The target is a plasmid stabilization protein from Gammaproteobacteria.

Target sequence: MQIRYEKKLLKDIKKLNNDKLKQKLKTIFELFETQNTMETIQNIKKLKSHENYYRLKISDYRLGFHYQNNIITIIRILHRKDIYKKFP

Starting antibody Fv, numbered sequentially along each chain: VH: QVQLQESGPGLVKPSETLSLTCTVSGGSISGYAWSWIRQPPGKGLEWIGYIFYNGNPYYNPSLKSRVTISVDTAKNQFSLNLNSVTAADTAVYYCARIIVEDLGGLLGPGGMDVWGQGTPVTVSS VL: DIVMTQSPLSLPVTPGEPASMSCRSSQSDPLEQLLASVDWYLQKPGQSPQLLIYLNSTRASGVSDRFSGSGSGTNFTLKISRVEAEDVGVYYCMQLNQTLTTFGPGTKVDIK

Folding the sequences together gives this model.
């Protein structure tokens, strides 16, 4: 799959003072690149109120992204308490 | 204590295939990733590629068209084939184990924590 | 393709004193820079390389706490708090990536 990302993802990642979490993100992004479908990727939930929007659980954080036409656009990485207010 | 040992011919003719095997002793090949690295005479280290024990390889793009790495879990070995060699492929070849980190159910590669002694290979007529 | 550079290429040291060396990546993508990690290896004369630091700052098992790694983005540093004679050799940084792994050219550490 093709990966894109929004500028605000960069700000979110800079706030993460956790090398283990950053390593998990790197692994997840590499998994997205190598997979032909999201069905092989676990822990993904589709947002009911927004078509083609998804979140992925990573510890206490959630990775928010859009997926359409084999393109994943990564938008946010936020604490679970903040994701529903600020994503999409 | 885990030990790695490279084996194979020390002399290979140009245009032929270089074939090396790394034997893992004192530990299991399963659950790790495994790398090949080379060092031309008087030069630095060059990564060739690595493979997870379950058969997923990753190769240096500059070598990808000529290289194959494979694993044989039953023999506790992994191997390197490099096709169509030239004098530029003359080097010491190392095998190494890659640490795999558990990241809350996701596996990420760490460093190469165990290395073989290296085996010199010369490509010459 | 990512190029790794190291500075200095030659580092004369005095035992008992601190030493520092750096590694730089040519990565231009801001996301890849934020997620970047490097390993550090020492190759002593006539020996195979040995792992010192991985994932920027994690010391390998059995490695002296005199060695520390730091950095982010495109700039990474290895420090030795007190140099010992057995620290002589070539220090390589390596950028770890599933699709591309690249070594730097090395920093040769010698006793003055």
């Amino acid at each position: 799959m093709q990966i894109r990302y929004e500028k605000k993802l960069l700000k979110d990642i800079k706030k993460l003072n956790n090398d283990k979490l950053k390593q998990k993100l790197k692994t997840i992004f590499e998994l997205f690149e190598t997979q032909n479908t999201m069905e092989t990727i676990q822990n993904i939930k589709k947002l009911k109120s927004h078509e083609n929007y998804y979140r992925l659980k990573i510890s206490d954080y959630r990775l928010g992204f859009h997926y359409q036409n084999n393109i994943i656009t990564i938008i946010r990485i936020l604490h679970r308490k903040d994701i529903y207010k600020k994503f999409p | 204590q885990v030990q790695l040992q490279e084996s194979g011919p020390g002399l290979v003719k140009p245009s032929e295939t270089l074939s090396l095997t790394c034997t893992v002793s004192g530990g299991s090949i399963s659950g790790y990733a495994w790398s090949w690295i080379r060092q031309p005479p008087g030069k630095g280290l060059e990564w060739i590629g690595y493979i997870f024990y379950n058969g997923n390889p990753y190769y240096n793009p500059s070598l990808k068209s000529r290289v194959t790495i494979s694993v044989d879990t039953a023999k506790n070995q992994f191997s390197l084939n490099l096709n169509s060699v030239t004098a530029a492929d003359t080097a010491v070849y190392y095998c190494a184990r890659i640490i795999v980190e558990d990241l809350g159910g996701l596996l990420g590669p760490g460093g190469m924590d165990v290395w073989g002694q290296g085996t010199p290979v010369t490509v010459s007529s | 393709d990512i190029v790794m550079t190291q500075s200095p290429l030659s580092l004369p040291v005095t035992p008992g004193e601190p030493a520092s060396m750096s590694c730089r990546s040519s990565q231009s993508d801001p996301l890849e820079q934020l997620l970047a990690s490097v390993d550090w290896y020492l190759q002593k004369p006539g020996q195979s390389p040995q792992l010192l630091i991985y994932l920027n700052s994690t010391r390998a098992s059995g490695v002296s706490d005199r060695f520390s790694g730091s950095g982010s983005g495109t700039n990474f540093t290895l420090k030795i708090s007190r140099v010992e004679a057995e620290d002589v050799g070539v220090y390589y940084c390596m950028q770890l990536n599933q699709t591309l792994t690249t070594f730097g050219p090395g920093t040769k550490v010698d006793i003055k």

All structures and binding effects here are computed predictions, not measurements, and may be mistaken.

## Design 1: Heavy-chain 106 and 108

In CDR-H3, isoleucine goes in place of heavy-chain Leu106, which rests on target Ile28, and valine in place of Gly108, which grazes target Gln23 and Thr27. On the matter of these changes, predicted binding is essentially unaffected.

Ile106 meets target Thr27, Ile28 and Leu31, and Val108 meets Gln23, Lys24 and Thr27. Light-chain Pro30, however, leaves target Leu10, which may offset the added packing. The starting design remains the parent sequence.

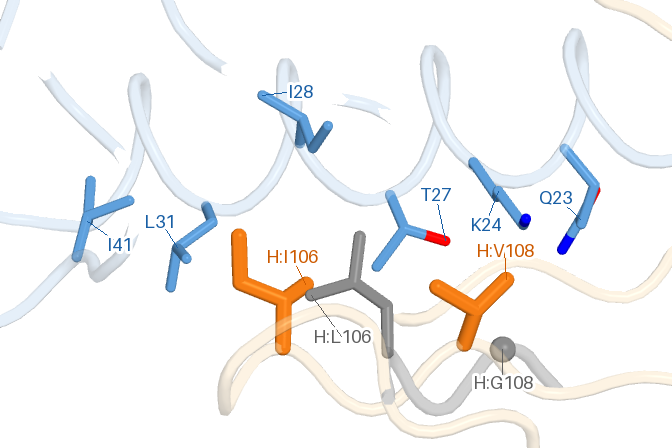
Heavy-chain Ile106 and Val108 near target Gln23, Lys24, Thr27, Ile28 and Leu31, with old side chains gray, new ones orange and target residues blue. Throughout, dashed lines are the polar contacts of just the one model drawn; the text follows the consensus of the predictions, so the two can differ.

## Design 2: Heavy-chain 56, 106, 108; light-chain 30

The same Ile106 and Val108 come with arginine in place of heavy-chain Asn56, which has no steady contact, and glutamate in place of light-chain Pro30, which touches target Leu10. This variant should bind the target more tightly than the parent sequence.

Glu30 keeps the Leu10 contact and forms a salt bridge with target Lys14. Arg56 only brushes target Leu31 and Gln35, while Ile106 now reaches Ile41. The salt bridge is a plausible cause, though Glu30 and Arg56 arrive together. All four changes carry forward.

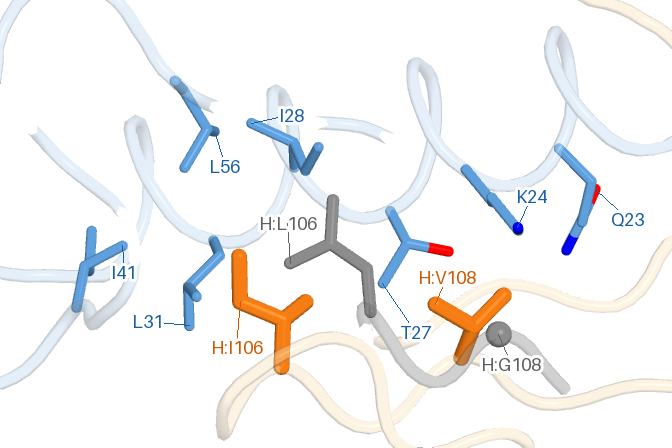
Heavy-chain Ile106 and Val108 near target Gln23, Lys24, Thr27, Ile28, Leu31 and Ile41, with the old binder laid onto the new pose.

## Design 3: Heavy-chain 101, 104; light-chain 29, 97

Consider aspartate in place of both heavy-chain Glu101, which bridges to target Lys20 and Lys24, and Gly104, which grazes Gln42 and Asn43. Serine goes in place of both light-chain Asp29, barely touching target Tyr5, and Asn97, which lies against target Glu30. Relative to the parent sequence, predicted affinity is neither raised nor lowered.

Asp101 keeps both bridges and Asp104 hydrogen-bonds to target Asn43, but the serines touch little and Ile106 loses target Ile41. Gains and losses may cancel. Nothing is kept.

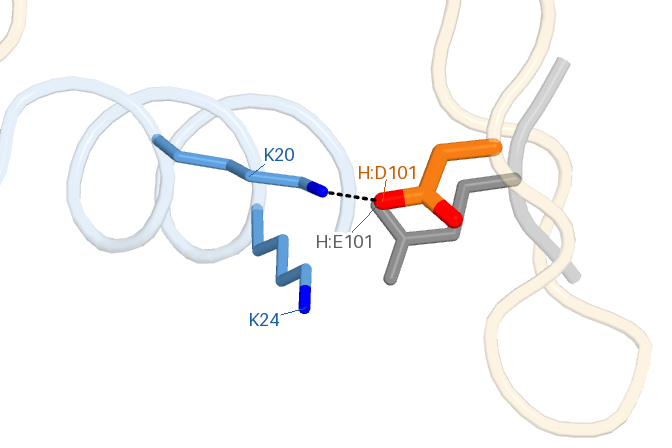
Aspartate in place of heavy-chain Glu101, with target Lys20 and Lys24.

## Design 4: Light-chain 31

Tyrosine goes in place of light-chain Leu31, which sits in CDR-L1 against target Tyr5, Leu10 and Phe29. With this change, predicted binding suffers greatly.

Tyr31 adds target Leu9, Ile13 and a hydrogen bond to the Glu6 backbone, but loses Phe29. The rigid ring probably fits this hydrophobic patch less well than leucine, however many neighbors it touches. Leu31 stays.

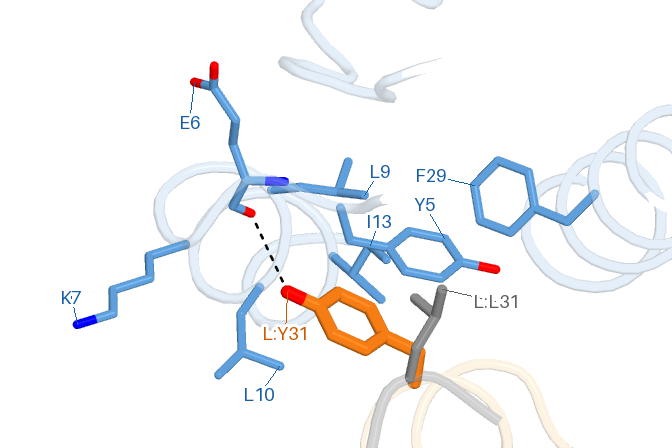
Tyrosine in place of light-chain Leu31, among target Tyr5, Glu6, Leu9, Leu10, Ile13 and Phe29.

## Design 5: Light-chain 96 and 98

In CDR-L3, asparagine goes in place of both light-chain Leu96, which skims target Gln23 and Lys26, and Gln98, which lies against target Glu30 and makes a backbone hydrogen bond to it. This variant should bind less tightly than the parent sequence.

Asn98 preserves those interactions and Asn96 makes a backbone hydrogen bond to target Lys26, so the contacts do not explain the decline. Both changes are dropped.

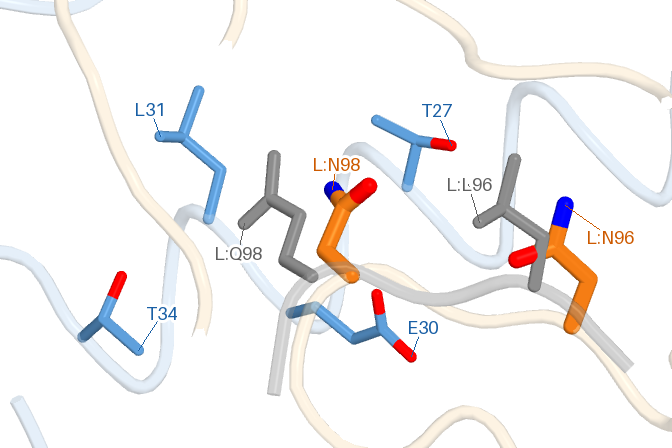
Light-chain Asn96 and Asn98, with target Thr27, Glu30, Leu31 and Thr34.

## Design 6: Heavy-chain 99

Consider aspartate in place of heavy-chain Ile99, a CDR-H3 residue with no steady target contact. Relative to the parent sequence, predicted affinity is raised.

Asp99 makes no steady contact either, so any explanation is indirect. It might influence the loop's shape, or its charge might suit the lysine-rich target. Asp99 joins the parent sequence.

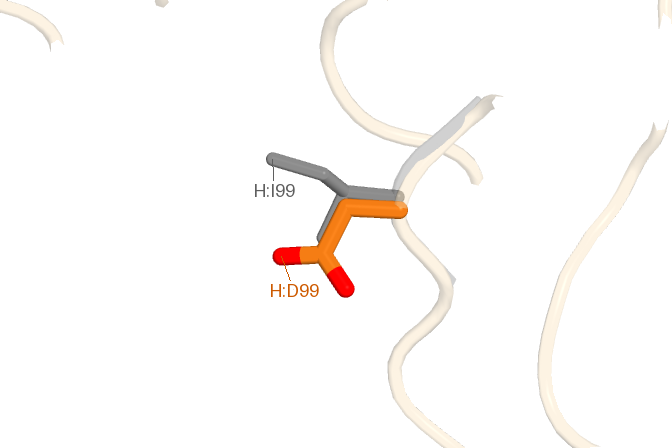
Aspartate in place of heavy-chain Ile99, with no target residue close enough to draw.

## Design 7: Heavy-chain 106

Serine goes in place of heavy-chain Ile106, which nestles against target Ile28, Leu31 and Ile41. On the matter of this change, predicted binding suffers.

Ser106 merely grazes target Thr27. A small polar side chain apparently cannot cover the hydrophobic surface that leucine or isoleucine reaches. Ile106 stays.

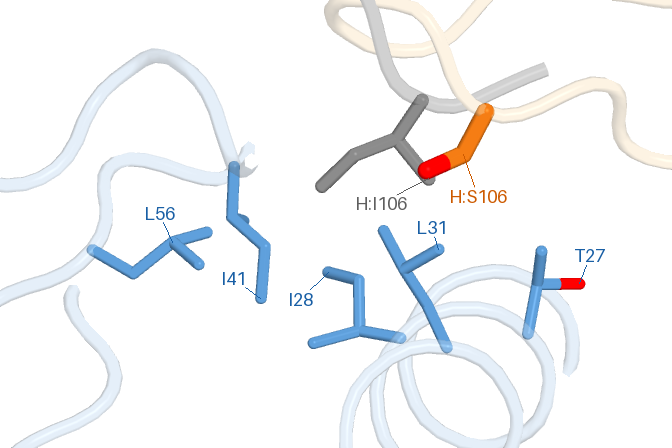
Serine in place of heavy-chain Ile106, near target Thr27, Ile28, Leu31 and Ile41.

## Design 8: Heavy-chain 56; light-chain 34

Tyrosine goes in place of heavy-chain Arg56, which brushes target Leu31 and Gln35, and arginine in place of light-chain Leu34, which contacts target Leu10, Ile13 and Lys14. This variant should bind far less tightly than the parent sequence.

Tyr56 finds no steady partner. Arg34 loses target Leu10 and brings positive charge beside Lys14, whose bridge to light-chain Glu30 disappears. Repulsion and lost packing are likely causes, although Tyr56 may contribute. Neither change is kept.

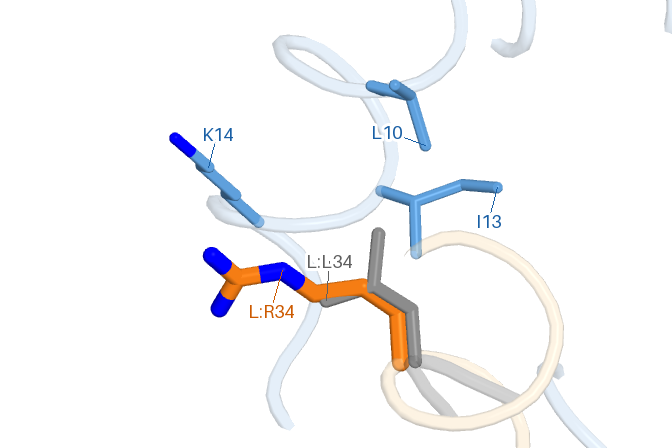
Arginine in place of light-chain Leu34, beside target Leu10, Ile13 and Lys14.

## Design 9: Heavy-chain 104; light-chain 57

Consider phenylalanine in place of heavy-chain Gly104, now hydrogen-bonded backbone to backbone with target Gln42, and tyrosine in place of light-chain Ser57, which barely reaches target Asp19. Predicted affinity is sharply lowered.

Phe104 lies against target Asn43 without the backbone bond, and Tyr57 against Asp19. Both rings meet polar surface, which probably suits them poorly, but their effects cannot be separated. The parent sequence stands.

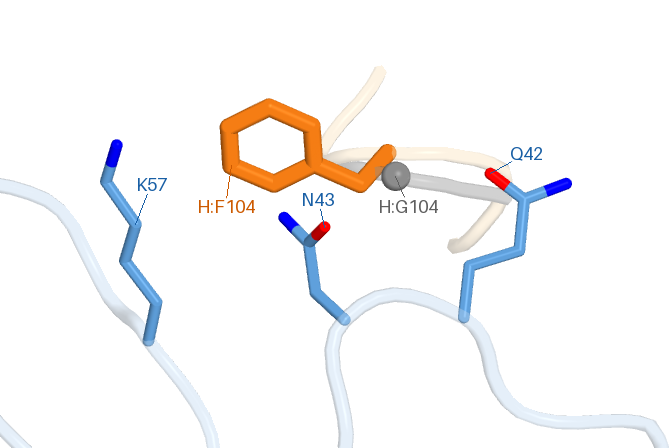
Phenylalanine in place of heavy-chain Gly104, near target Gln42, Asn43 and Lys57.

## Design 10: Heavy-chain 105; light-chain 97

Asparagine goes in place of heavy-chain Gly105, which grazes target Gln42, and aspartate in place of light-chain Asn97, here hydrogen-bonded to target Lys26. With these changes, predicted binding is about the same.

Asn105 hydrogen-bonds to the backbone of target Thr40 and Gln42. Asp97 bridges to target Lys26 but also approaches the negative Glu30, so repulsion may cancel the gains. Neither carries forward.

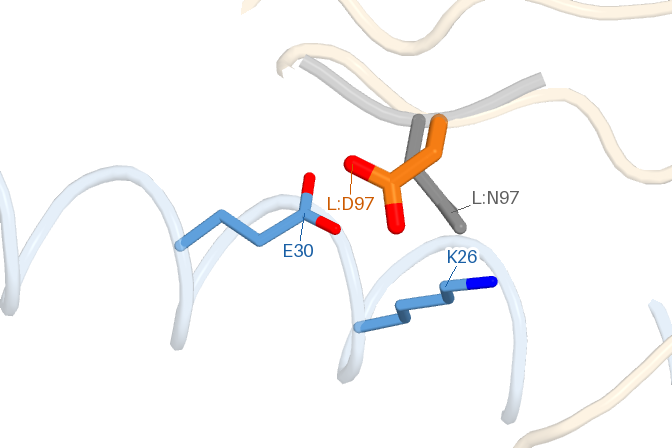
Aspartate in place of light-chain Asn97, with target Lys26 and Glu30.

## Design 11: Heavy-chain 110; light-chain 96

Tyrosine goes in place of heavy-chain Gly110, which has no steady contact, and histidine in place of light-chain Leu96, which skims target Gln23 and Lys26. This variant should bind more tightly than the parent sequence.

Tyr110 lies against target Lys20 and Gln23, whose long side chains offer a ring some nonpolar surface. His96 makes a backbone hydrogen bond to target Lys26, and light-chain Leu34 gains one to Lys22. Asn96 also bonds to Lys26 in design 5, which hints that the tyrosine matters more. Both changes carry forward.

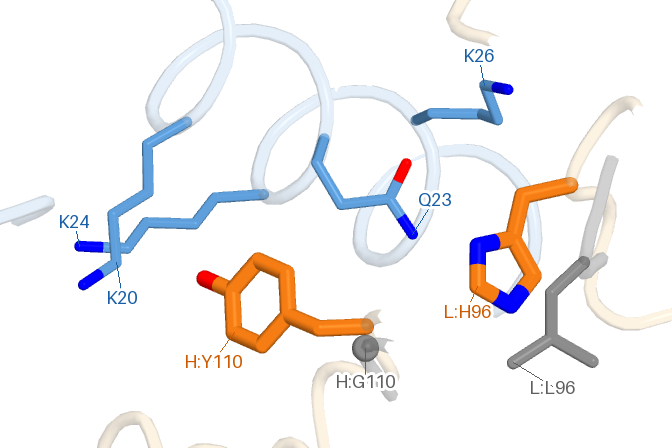
Heavy-chain Tyr110 and light-chain His96, with target Lys20, Gln23, Lys24 and Lys26.

## Design 12: Heavy-chain 110; light-chain 34, 36, 98

Consider aspartate in place of heavy-chain Tyr110, which covers target Lys20 and Gln23. The light chain takes glutamine in place of Leu34 (touching target Leu10, Ile13, Lys14 and Lys22), valine in place of Ala36 (no steady contact), and threonine in place of Gln98 (backbone-bonded to target Glu30). Predicted affinity is lowered.

Asp110 bridges to target Lys20, Thr98 adds a hydrogen bond to target Glu30, and Val36 remains out of contact. Gln34 loses target Leu10 and Lys22, while light-chain Leu31 slips off Leu10 and Phe29. Disturbed packing probably outweighs the polar gains. All four are dropped.

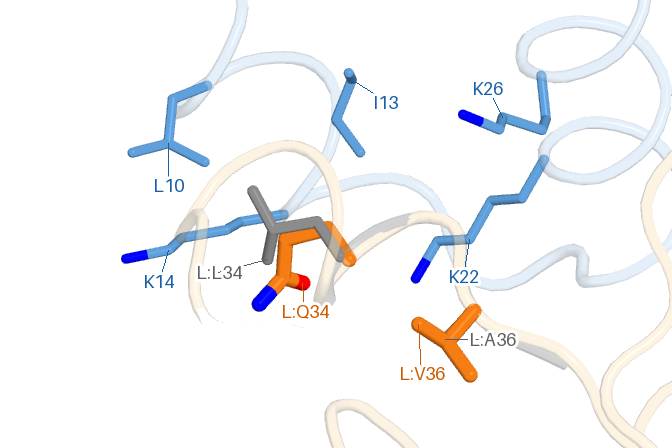
Light-chain Gln34 and Val36, with target Leu10, Ile13, Lys14, Lys22 and Lys26.

## Design 13: Heavy-chain 101, 104, 108; light-chain 97

Aspartate again goes in place of heavy-chain Glu101 (bridging target Lys20 and Lys24) and Gly104 (backbone-bonded to target Gln42). Serine goes in place of heavy-chain Val108 (against target Gln23, Lys24 and Thr27), and arginine in place of light-chain Asn97 (grazing target Glu30). On the matter of these changes, predicted binding suffers.

Arg97 bridges to target Glu30 and Glu33, and Ser108 hydrogen-bonds to Thr27. However, Ser108 loses target Gln23, Asp101 loses Lys20, and Asp104 trades Gln42 for Asn43. These losses may together outweigh the new bonds. Nothing is kept.

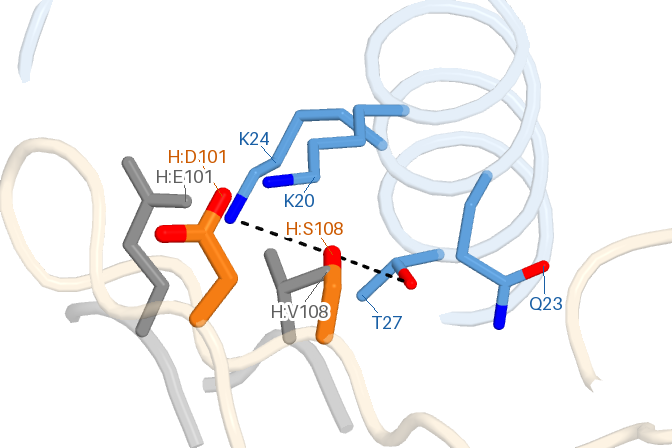
Heavy-chain Ser108 and Asp101, with target Lys20, Gln23, Lys24 and Thr27.

## Design 14: Heavy-chain 56, 105, 110; light-chain 96

The heavy chain takes serine in place of Arg56 (brushing target Leu31, Thr34 and Gln35), glutamine in place of Gly105 (grazing target Gln42), and glutamate in place of Tyr110 (covering target Lys20 and Gln23). Serine also goes in place of light-chain His96 (backbone-bonded to target Lys26). This variant should bind less tightly than the parent sequence.

Ser96 keeps its bond, Ser56 loses touch, and Gln105 meets target Gln42 while Gly104 loses its bond there. Glu110 bridges to target Lys20, but charge again seems a poor substitute for the ring, though any of the four changes could contribute. The parent sequence stands.

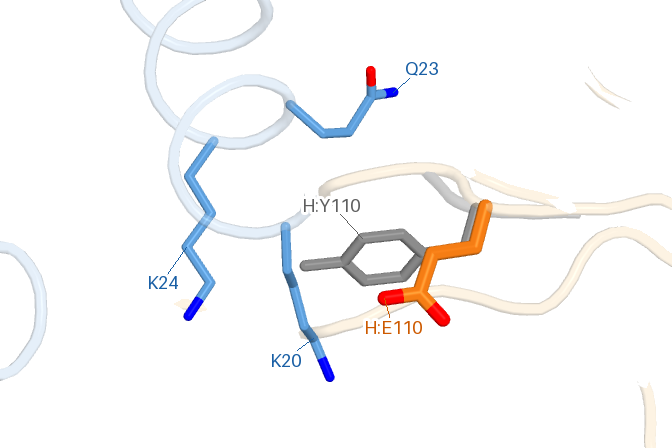
Glutamate in place of heavy-chain Tyr110, near target Lys20, Gln23 and Lys24.

## Design 15: Heavy-chain 101 and 109

Consider aspartate in place of heavy-chain Glu101, which bridges to target Lys20 and Lys24, and leucine in place of heavy-chain Pro109, which makes a backbone hydrogen bond to target Gln23. Predicted affinity is lowered.

Leu109 keeps that bond, but Asp101 reaches only Lys24, and light-chain Asn56 leaves target Asp19. Aspartate manages both bridges in design 3, so removing proline's rigidity may share the blame. Neither change is kept.

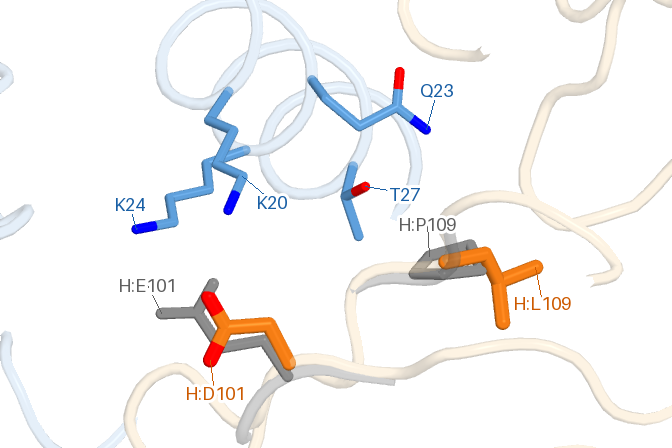
Heavy-chain Asp101 and Leu109, with target Lys20, Gln23, Lys24 and Thr27.

## Design 16: Heavy-chain 110

Valine goes in place of heavy-chain Tyr110, which covers target Lys20 and Gln23. With this change, predicted binding suffers.

Val110, like the original glycine, makes no steady contact. This single change shows that the tyrosine contributes, probably because its ring is long enough to reach the target helix. Tyr110 stays.

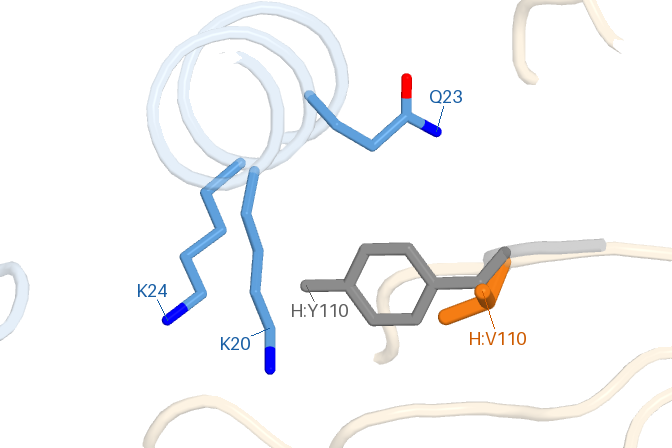
Valine in place of heavy-chain Tyr110, near target Lys20, Gln23 and Lys24.

## What the target wants

Design 11 is the best overall, with a confidently modelled interface and far better predicted binding than the start. It carries heavy-chain Arg56, Asp99, Ile106, Val108 and Tyr110, and light-chain Glu30 and His96.

Final sequence: VH: QVQLQESGPGLVKPSETLSLTCTVSGGSISGYAWSWIRQPPGKGLEWIGYIFYNGRPYYNPSLKSRVTISVDTAKNQFSLNLNSVTAADTAVYYCARIDVEDLGGILVPYGMDVWGQGTPVTVSS VL: DIVMTQSPLSLPVTPGEPASMSCRSSQSDELEQLLASVDWYLQKPGQSPQLLIYLNSTRASGVSDRFSGSGSGTNFTLKISRVEAEDVGVYYCMQHNQTLTTFGPGTKVDIK

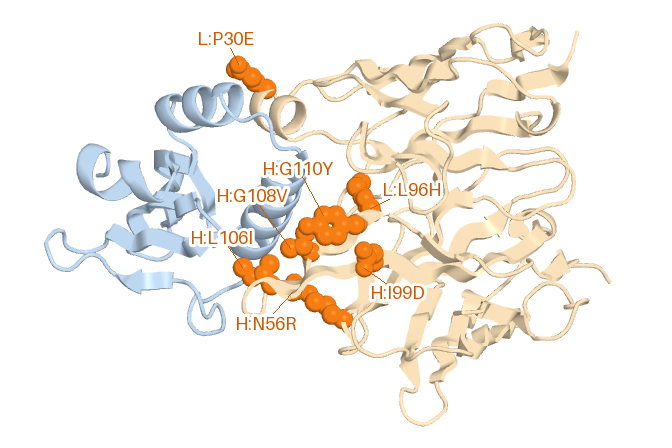
The final complex, with the target pale blue, the binder pale orange and side chains that differ from the start as orange spheres.

The predictions favor aliphatic side chains on two hydrophobic patches. Light-chain Leu31, Leu34 and Leu35 cover target Tyr5, Leu10, Ile13, Leu25 and Phe29, while heavy-chain Ile106 covers target Ile28, Leu31 and Ile41. Along the target helix, heavy-chain Val108 packs against Gln23, Lys24 and Thr27, and position 110 does best with a ring that reaches Lys20 and Gln23.

They also favor acids facing the lysines, with light-chain Glu30 at target Lys14 and heavy-chain Glu101 at Lys20 and Lys24. Heavy-chain Asp99 helps without a steady contact. Backbone hydrogen bonds from heavy-chain Gly104 and Pro109 and light-chain His96 and Gln98 complete the fit.

The predictions disfavor tyrosine at light-chain 31, serine at heavy-chain 106 and valine at heavy-chain 110. Combined changes also caution against positive charge beside target Lys14, aromatic rings at heavy-chain 104 or light-chain 57, and giving up packing for a salt bridge.